# Mutating a minibinder against a minor capsid protein

The site on this minor capsid protein poses a mixed chemical problem. Its exposed strands offer backbone hydrogen bonds, while its helices set nonpolar side chains among charged ones. A binder must cover the greasy surfaces without leaving polar groups stranded.

Target: MAIGKNFFSRMFGKLNIDRSGPGYSLKVSYEAFGKRLDKAQDALDAQVWQDIQRYMPMDTGTLIAETDTLNKSTRGEVYLYPPDSDYGHYQYEGELYVDPVYGKGAFYDPEYGYWSRPGVKKVPSGKPIFYGRESAEAHWDEAAEKNHAKSWLAVARRAMKGD

Starting 93-residue binder: GKLSKRSFMLQLIKEEGVDQLVIKLNIKDPKVSKKVLKKELRKAKKEMKEKIKKMIKEMKKQSGPSALKLLEKILKKMNKVVDKKFDKAIDSV

Folding the sequences together gives this model.
Amino acid sequence: MAIGKNFFSRMFGKLNIDRSGPGYSLKVSYEAFGKRLDKAQDALDAQVWQDIQRYMPMDTGTLIAETDTLNKSTRGEVYLYPPDSDYGHYQYEGELYVDPVYGKGAFYDPEYGYWSRPGVKKVPSGKPIFYGRESAEAHWDEAAEKNHAKSWLAVARRAMKGD
Amino acid sequence: GKLSKRSFMLQLIKEEGVDQLVIKLNIKDPKVSKKVLKKELRKAKKEMKEKIKKMIKEMKKQSGPSALKLLEKILKKMNKVVDKKFDKAIDSV
Repeated sequence: MAIGKNFFSRMFGKLNIDRSGPGYSLKVSYEAFGKRLDKAQDALDAQVWQDIQRYMPMDTGTLIAETDTLNKSTRGEVYLYPPDSDYGHYQYEGELYVDPVYGKGAFYDPEYGYWSRPGVKKVPSGKPIFYGRESAEAHWDEAAEKNHAKSWLAVARRAMKGD
Repeated sequence: GKLSKRSFMLQLIKEEGVDQLVIKLNIKDPKVSKKVLKKELRKAKKEMKEKIKKMIKEMKKQSGPSALKLLEKILKKMNKVVDKKFDKAIDSV
């Protein structure tokens, strides 16, 4: 679930008491902590997205670039691929999608190169995708977490303590 | 698909900051009864515990099963901090 820029400061801001009586005032607050958590979330989101990119396919770079645009305007969640991208979904799952009639991922023409039948929706083949990029793999969020989870917590912790 | 790192944020909350509760009691009239001040602090202590309980309950609604155990630990730790800070404030009145 995506969140607004002040999600934690508003959540922890509800943990307040502001009361007065004759000759005294009492204020109880957690809002400063909430503001620090908002900074930590921003740093976490950015670092997670940066590390995930290592494991994504880099054919033309379009998948990464389009996802980057989404992630720069999103808080509390990190897109793994554009939500309306069938290509992004297939690449993430790691399963080769093929023409339902011919069983091919693409056709090849010496003059035109690789192509697919216009308007034909591809189907899963049951076969894995081969990624040209050495570091790329399916489920690139899981790959990144396996290798970077400790540093993600450290980055968030640093951002919360100040900069 | 999307990835949420809510469990990392919950872990950070548990480890790094539950003790950042701030209590500011400003006494403008030194003749104000210490009994009244202590009563107000005890009332605020109870109210804060209820507010924290409501916040944790709301977080549980938005969380999967693995986060429930962590949220209970956060609740226990926050209640301990509330007790410590309010009791210190009450004793200093």

All structures and outcomes here are computed predictions, untested by experiment. Each candidate is compared with the parent sequence, the best design so far. Mutated residues belong to the binder, and the partners they contact belong to the target.

## Valine in place of Ile27, isoleucine in place of Lys51

Ile27 grazes target Gly23 and Tyr24, and Lys51 rests against Leu15. Carrying both mutations, the binder is predicted to bind like the parent sequence. The new residues keep those contacts, suggesting that Leu15 needs no charged partner.

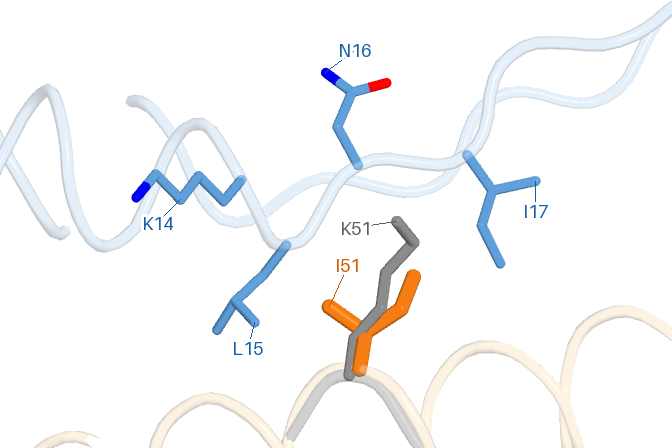
Isoleucine in place of Lys51 near target Leu15, with the old side chain gray, the new one orange and target residues blue. Dashes in these pictures mark polar contacts in a single prediction; a bond that most other predictions lack is treated as absent in the text.

## Asparagine in place of Lys51, tyrosine in place of Phe86

Lys51 meets target Leu15, and Phe86 meets Val28. The predicted call is no difference. Both replacements only brush the target, so the original contacts may contribute little.

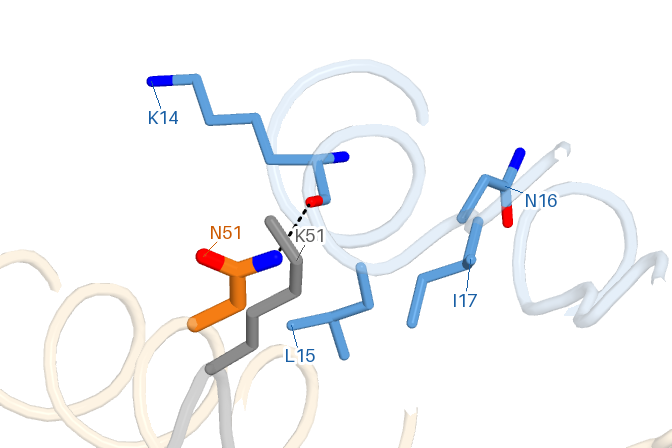
Asparagine in place of Lys51, beside target Lys14, Leu15, Asn16 and Ile17.

## Isoleucine in place of Leu3, glutamate in place of Asn26

Leu3 and Asn26 form backbone hydrogen bonds with target Val78 and Ser25, respectively. The variant's computed affinity comes out ahead, and it becomes the parent sequence.

Both bonds persist, and Ile3 adds contact with Leu80 and Asp141. Its branched side chain suits a strand and may fit more snugly, although Glu26 could also contribute.

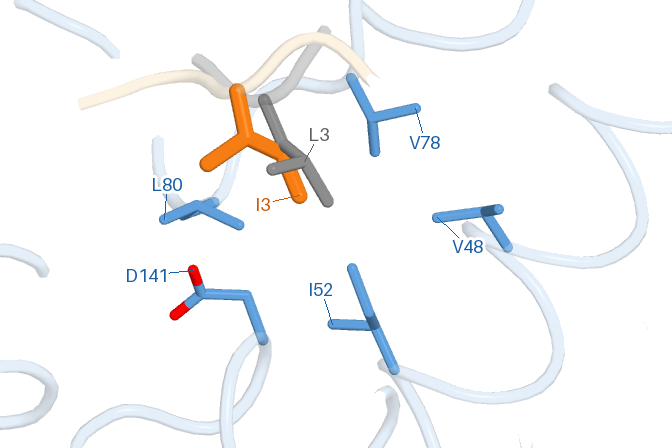
Isoleucine in place of Leu3, among target Val48, Ile52, Val78, Leu80 and Asp141.

## Histidine in place of Ser4, threonine in place of Met9

Ser4 hydrogen-bonds to the backbone of target Gly76, while Met9 nestles among Phe8, Leu37, Ala40, Gln41 and Leu44. In the model, this variant looks like a far worse binder than the parent sequence.

Thr9 leaves that patch for Gly76, and His4 moves to Tyr79, Leu80 and Tyr81, indicating a shifted N-terminal segment. Losing methionine's long nonpolar chain is a plausible cause, but neither mutation is tested alone.

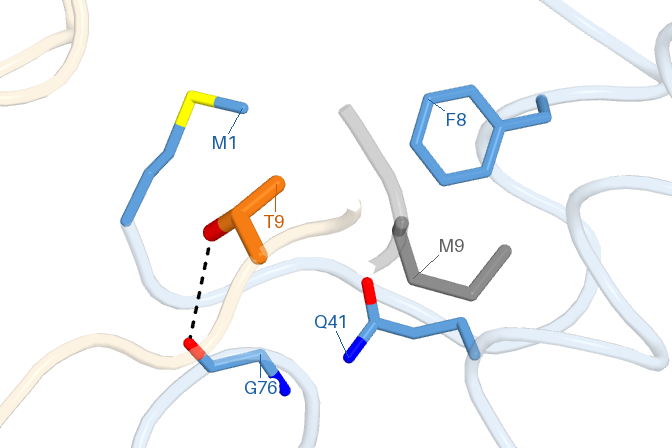
Threonine in place of Met9, with the old binder laid onto the new pose, near target Met1, Phe8, Gln41 and Gly76.

## Alanine in place of Glu26, glutamate in place of Met55

Glu26 pairs with target Ser25 through its backbone, and Met55 covers Met11, Phe12 and Leu15. Versus the parent sequence, the variant is predicted to bind worse.

Ala26 keeps the backbone bond. Glu55 reaches Lys14 but loses Phe12, and a carboxylate probably suits this greasy patch poorly. Alanine's weak preference for strands may also matter.

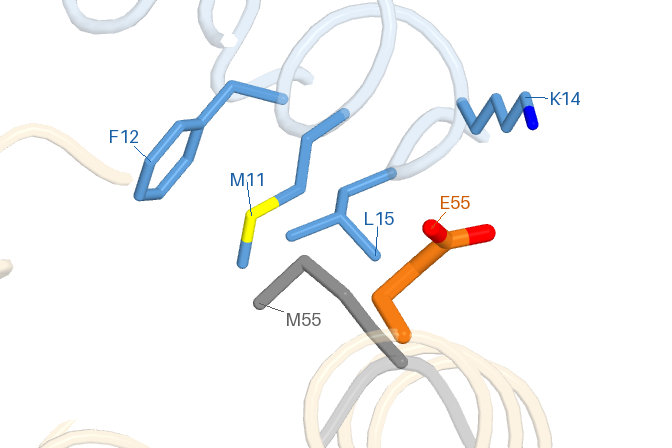
Glutamate in place of Met55, beside target Met11, Phe12, Lys14 and Leu15.

## Leucine in place of Gly1, aspartate in place of Ile3

Gly1 hydrogen-bonds to target Leu80 and Tyr81, while Ile3 pairs with Val78 and touches Leu80 and Asp141. With these mutations, the binder is expected to bind worse than the parent sequence.

Asp3 has no stable partner, and Leu1 gives up glycine's bonds to lie against Val48, Val78, Asp141 and Trp152. Aspartate may be unwelcome among nonpolar groups and near another carboxylate.

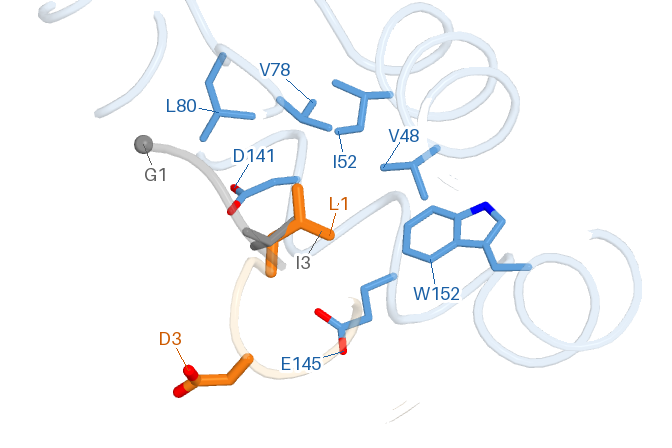
Leucine in place of Gly1 and aspartate in place of Ile3, with the old binder laid onto the new pose, near target Val48, Val78, Asp141 and Trp152.

## Valine in place of Lys24, threonine in place of Glu47

Lys24 pairs with the backbone of target Lys27, and Glu47 touches Ile17. The model's call is no difference. Both contacts survive. Thr47 adds a hydrogen bond to Arg19 while binder Glu40 loses its salt bridge there, perhaps an even trade.

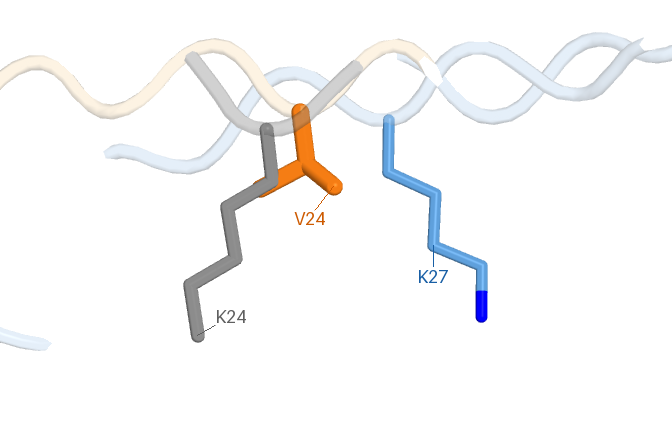
Valine in place of Lys24, beside target Lys27.

## Threonine in place of Lys5, leucine in place of Lys51

Lys5 lies against target Val48 and Trp152 and forms a salt bridge with Glu145. Lys51 touches Leu15 and Ile17 and bonds to the Asn16 backbone. The predicted affinity comes out ahead, making this the new parent sequence.

Thr5 hydrogen-bonds to Gln41, Asp45 and the Gly76 backbone, and contacts Leu44. Leu51 retains only Leu15. Threonine's compact network is the likelier explanation, since earlier candidates altered at 51 changed little, but its effect is not isolated.

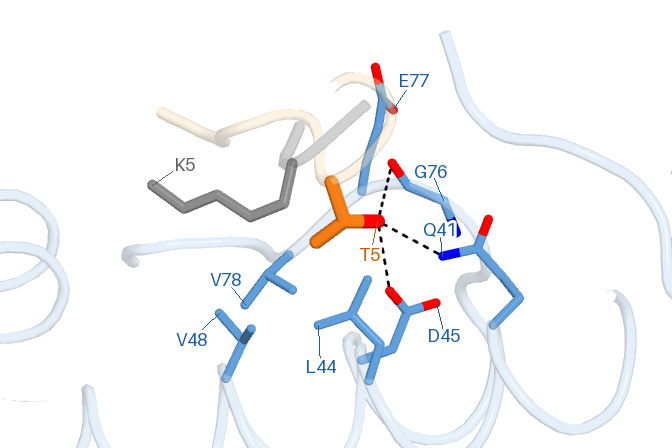
Threonine in place of Lys5, among target Gln41, Leu44, Asp45 and Gly76.

## Methionine in place of Ile3, tyrosine in place of Phe8

Ile3 meets target Val78, Leu80 and Asp141, and binder Phe8 sits against Leu44, Ala149 and Trp152. The modelled variant looks like neither a better nor a worse binder.

Met3 trades Leu80 for Glu145 and Trp152, while Tyr8 keeps the ring's contacts and hydrogen-bonds to Glu145. Preserving nonpolar bulk apparently suffices.

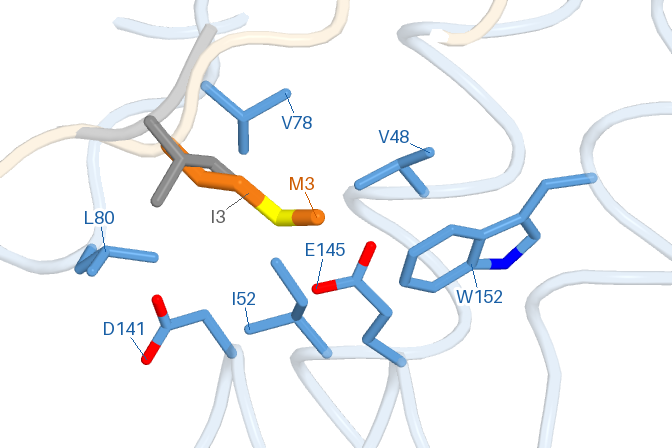
Methionine in place of Ile3, near target Val78, Leu80, Asp141, Glu145 and Trp152.

## Lysine in place of Leu12, leucine in place of Ala44

Leu12 fits among target Leu37, Ala156, Arg157 and Met160, while Ala44 skims Ile17, Arg19 and Leu26. Versus the parent sequence, predicted binding is worse.

Leu44 makes firmer contact, but Lys12 loses Leu37 and Ala156 and brings positive charge close to Arg157. Salt bridges from binder Glu15 and Glu16 also break. Repulsion and lost packing probably outweigh any gain.

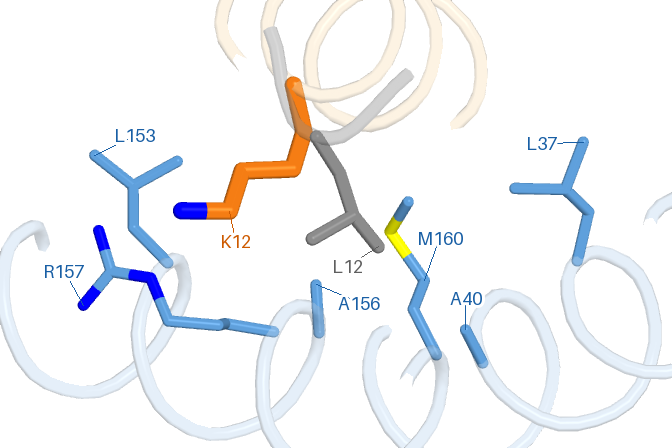
Lysine in place of Leu12, near target Leu37, Ala156, Arg157 and Met160.

## Valine in place of Ile27, glutamate in place of Met48

Ile27 grazes target Gly23, and Met48 touches Leu15, Ile17 and Val28. Carrying this pair, the binder is predicted to bind like the parent sequence.

Val27 remains peripheral, and Glu48 keeps Leu15 and Val28. The contacts do not explain why charge is tolerated here.

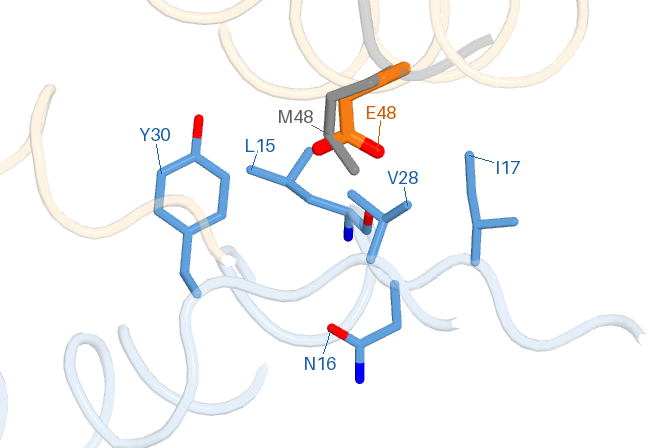
Glutamate in place of Met48, near target Leu15, Ile17 and Val28.

## Leucine in place of Gly17, tyrosine in place of Glu47

Gly17 brushes target Tyr30 and Phe33, while Glu47 touches Ile17 and forms a salt bridge with Arg19. The computed call is no difference.

Leu17 settles against Phe33, and Tyr47 keeps Ile17 without the bridge. The changes may cancel, or both may be minor.

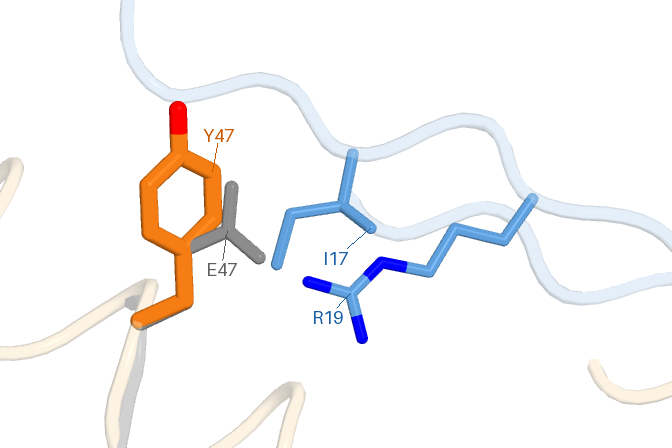
Tyrosine in place of Glu47, beside target Ile17 and Arg19.

## Aspartate in place of Glu16, tyrosine in place of Lys43

Glu16 touches target Met160 and forms salt bridges with Arg157 and Lys161, while Lys43 scarcely reaches Arg19. The predicted affinity comes out even.

The shorter Asp16 keeps the bridges but loses Met160, and Tyr43 leans on Arg19. These edge contacts seem adaptable.

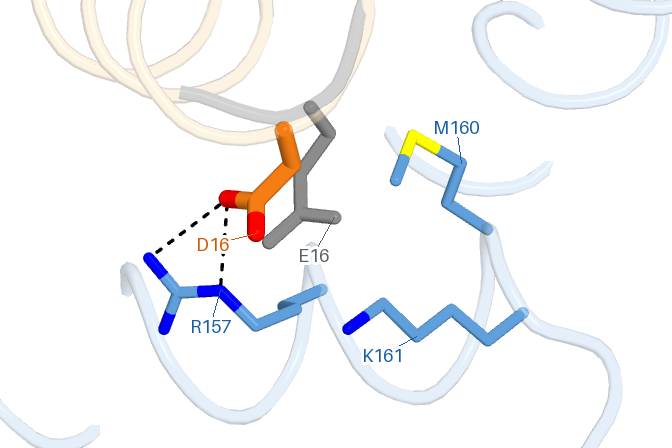
Aspartate in place of Glu16, near target Arg157, Met160 and Lys161.

## Isoleucine in place of Met55, glutamine in place of Met59

Met55 covers target Met11, Phe12 and Leu15, and Met59 meets Phe8 and Met11. In the model, the variant looks no better or worse than the parent sequence.

Gln59 retains only Met11. Ile55 exchanges Phe12 for Lys14, just as glutamate did, suggesting that nonpolar character matters more at 55 than the Phe12 contact.

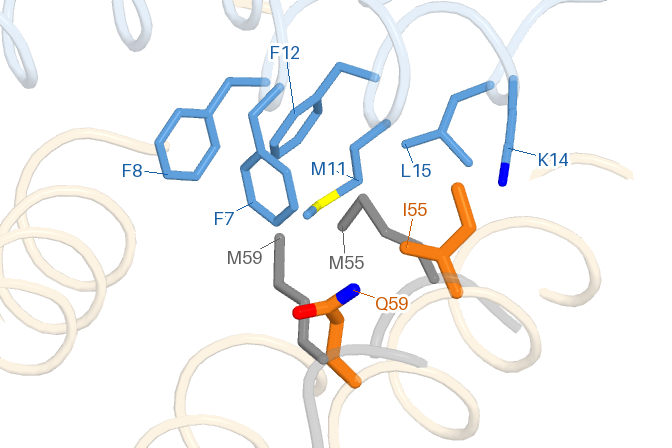
Isoleucine in place of Met55 and glutamine in place of Met59, near target Phe8, Met11, Phe12 and Leu15.

## Glutamine in place of Glu16, threonine in place of Lys28

Glu16 engages target Arg157, Met160 and Lys161, and Lys28 pairs with the Gly23 backbone. Versus the parent sequence, the variant is expected to bind equally well.

Gln16 touches Phe33 and Met160 without salt bridges, while Thr28 adds a hydrogen bond to Gly23. The bridges therefore appear dispensable, unless threonine compensates.

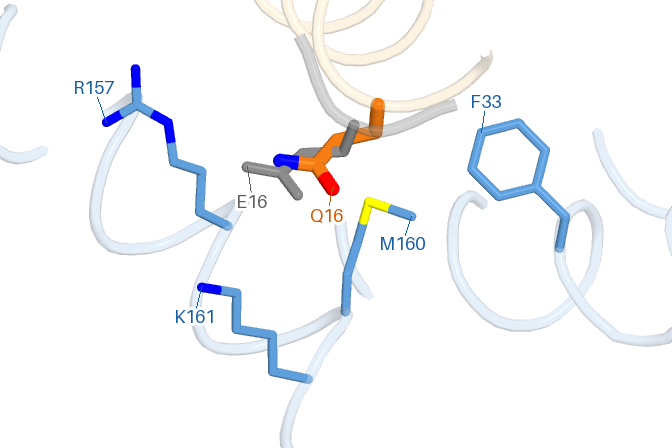
Glutamine in place of Glu16, near target Phe33, Arg157, Met160 and Lys161.

## What the target asks of a binder

The best design carries Ile3, Thr5, Glu26 and Leu51. It is predicted to bind far better than the starting sequence, with a confidently modelled interface.

Final binder: GKISTRSFMLQLIKEEGVDQLVIKLEIKDPKVSKKVLKKELRKAKKEMKELIKKMIKEMKKQSGPSALKLLEKILKKMNKVVDKKFDKAIDSV

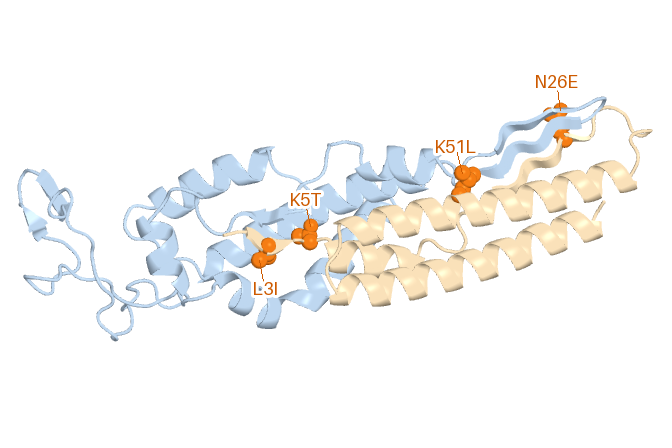
The final complex, with the target pale blue, the binder pale orange and side chains that differ from the start as orange spheres.

The predictions favor keeping the backbone pairing of the binder's N-terminus with target Gly76, Val78 and Leu80, and of binder residues 22 to 29 with the target stretch from Gly23 to Ser29. They favor isoleucine or methionine at binder position 3, threonine's hydrogen bonding at 5, an aromatic ring at 8, and sizeable nonpolar side chains at 9, 12 and 55. Positions 16, 47 and 51 accept varied chemistry.

Because the mutations come in pairs, these assignments remain inferences. The predictions argue against acidic residues at 3 and 55, positive charge at 12 beside target Arg157, and, most strongly, histidine at 4 combined with threonine at 9.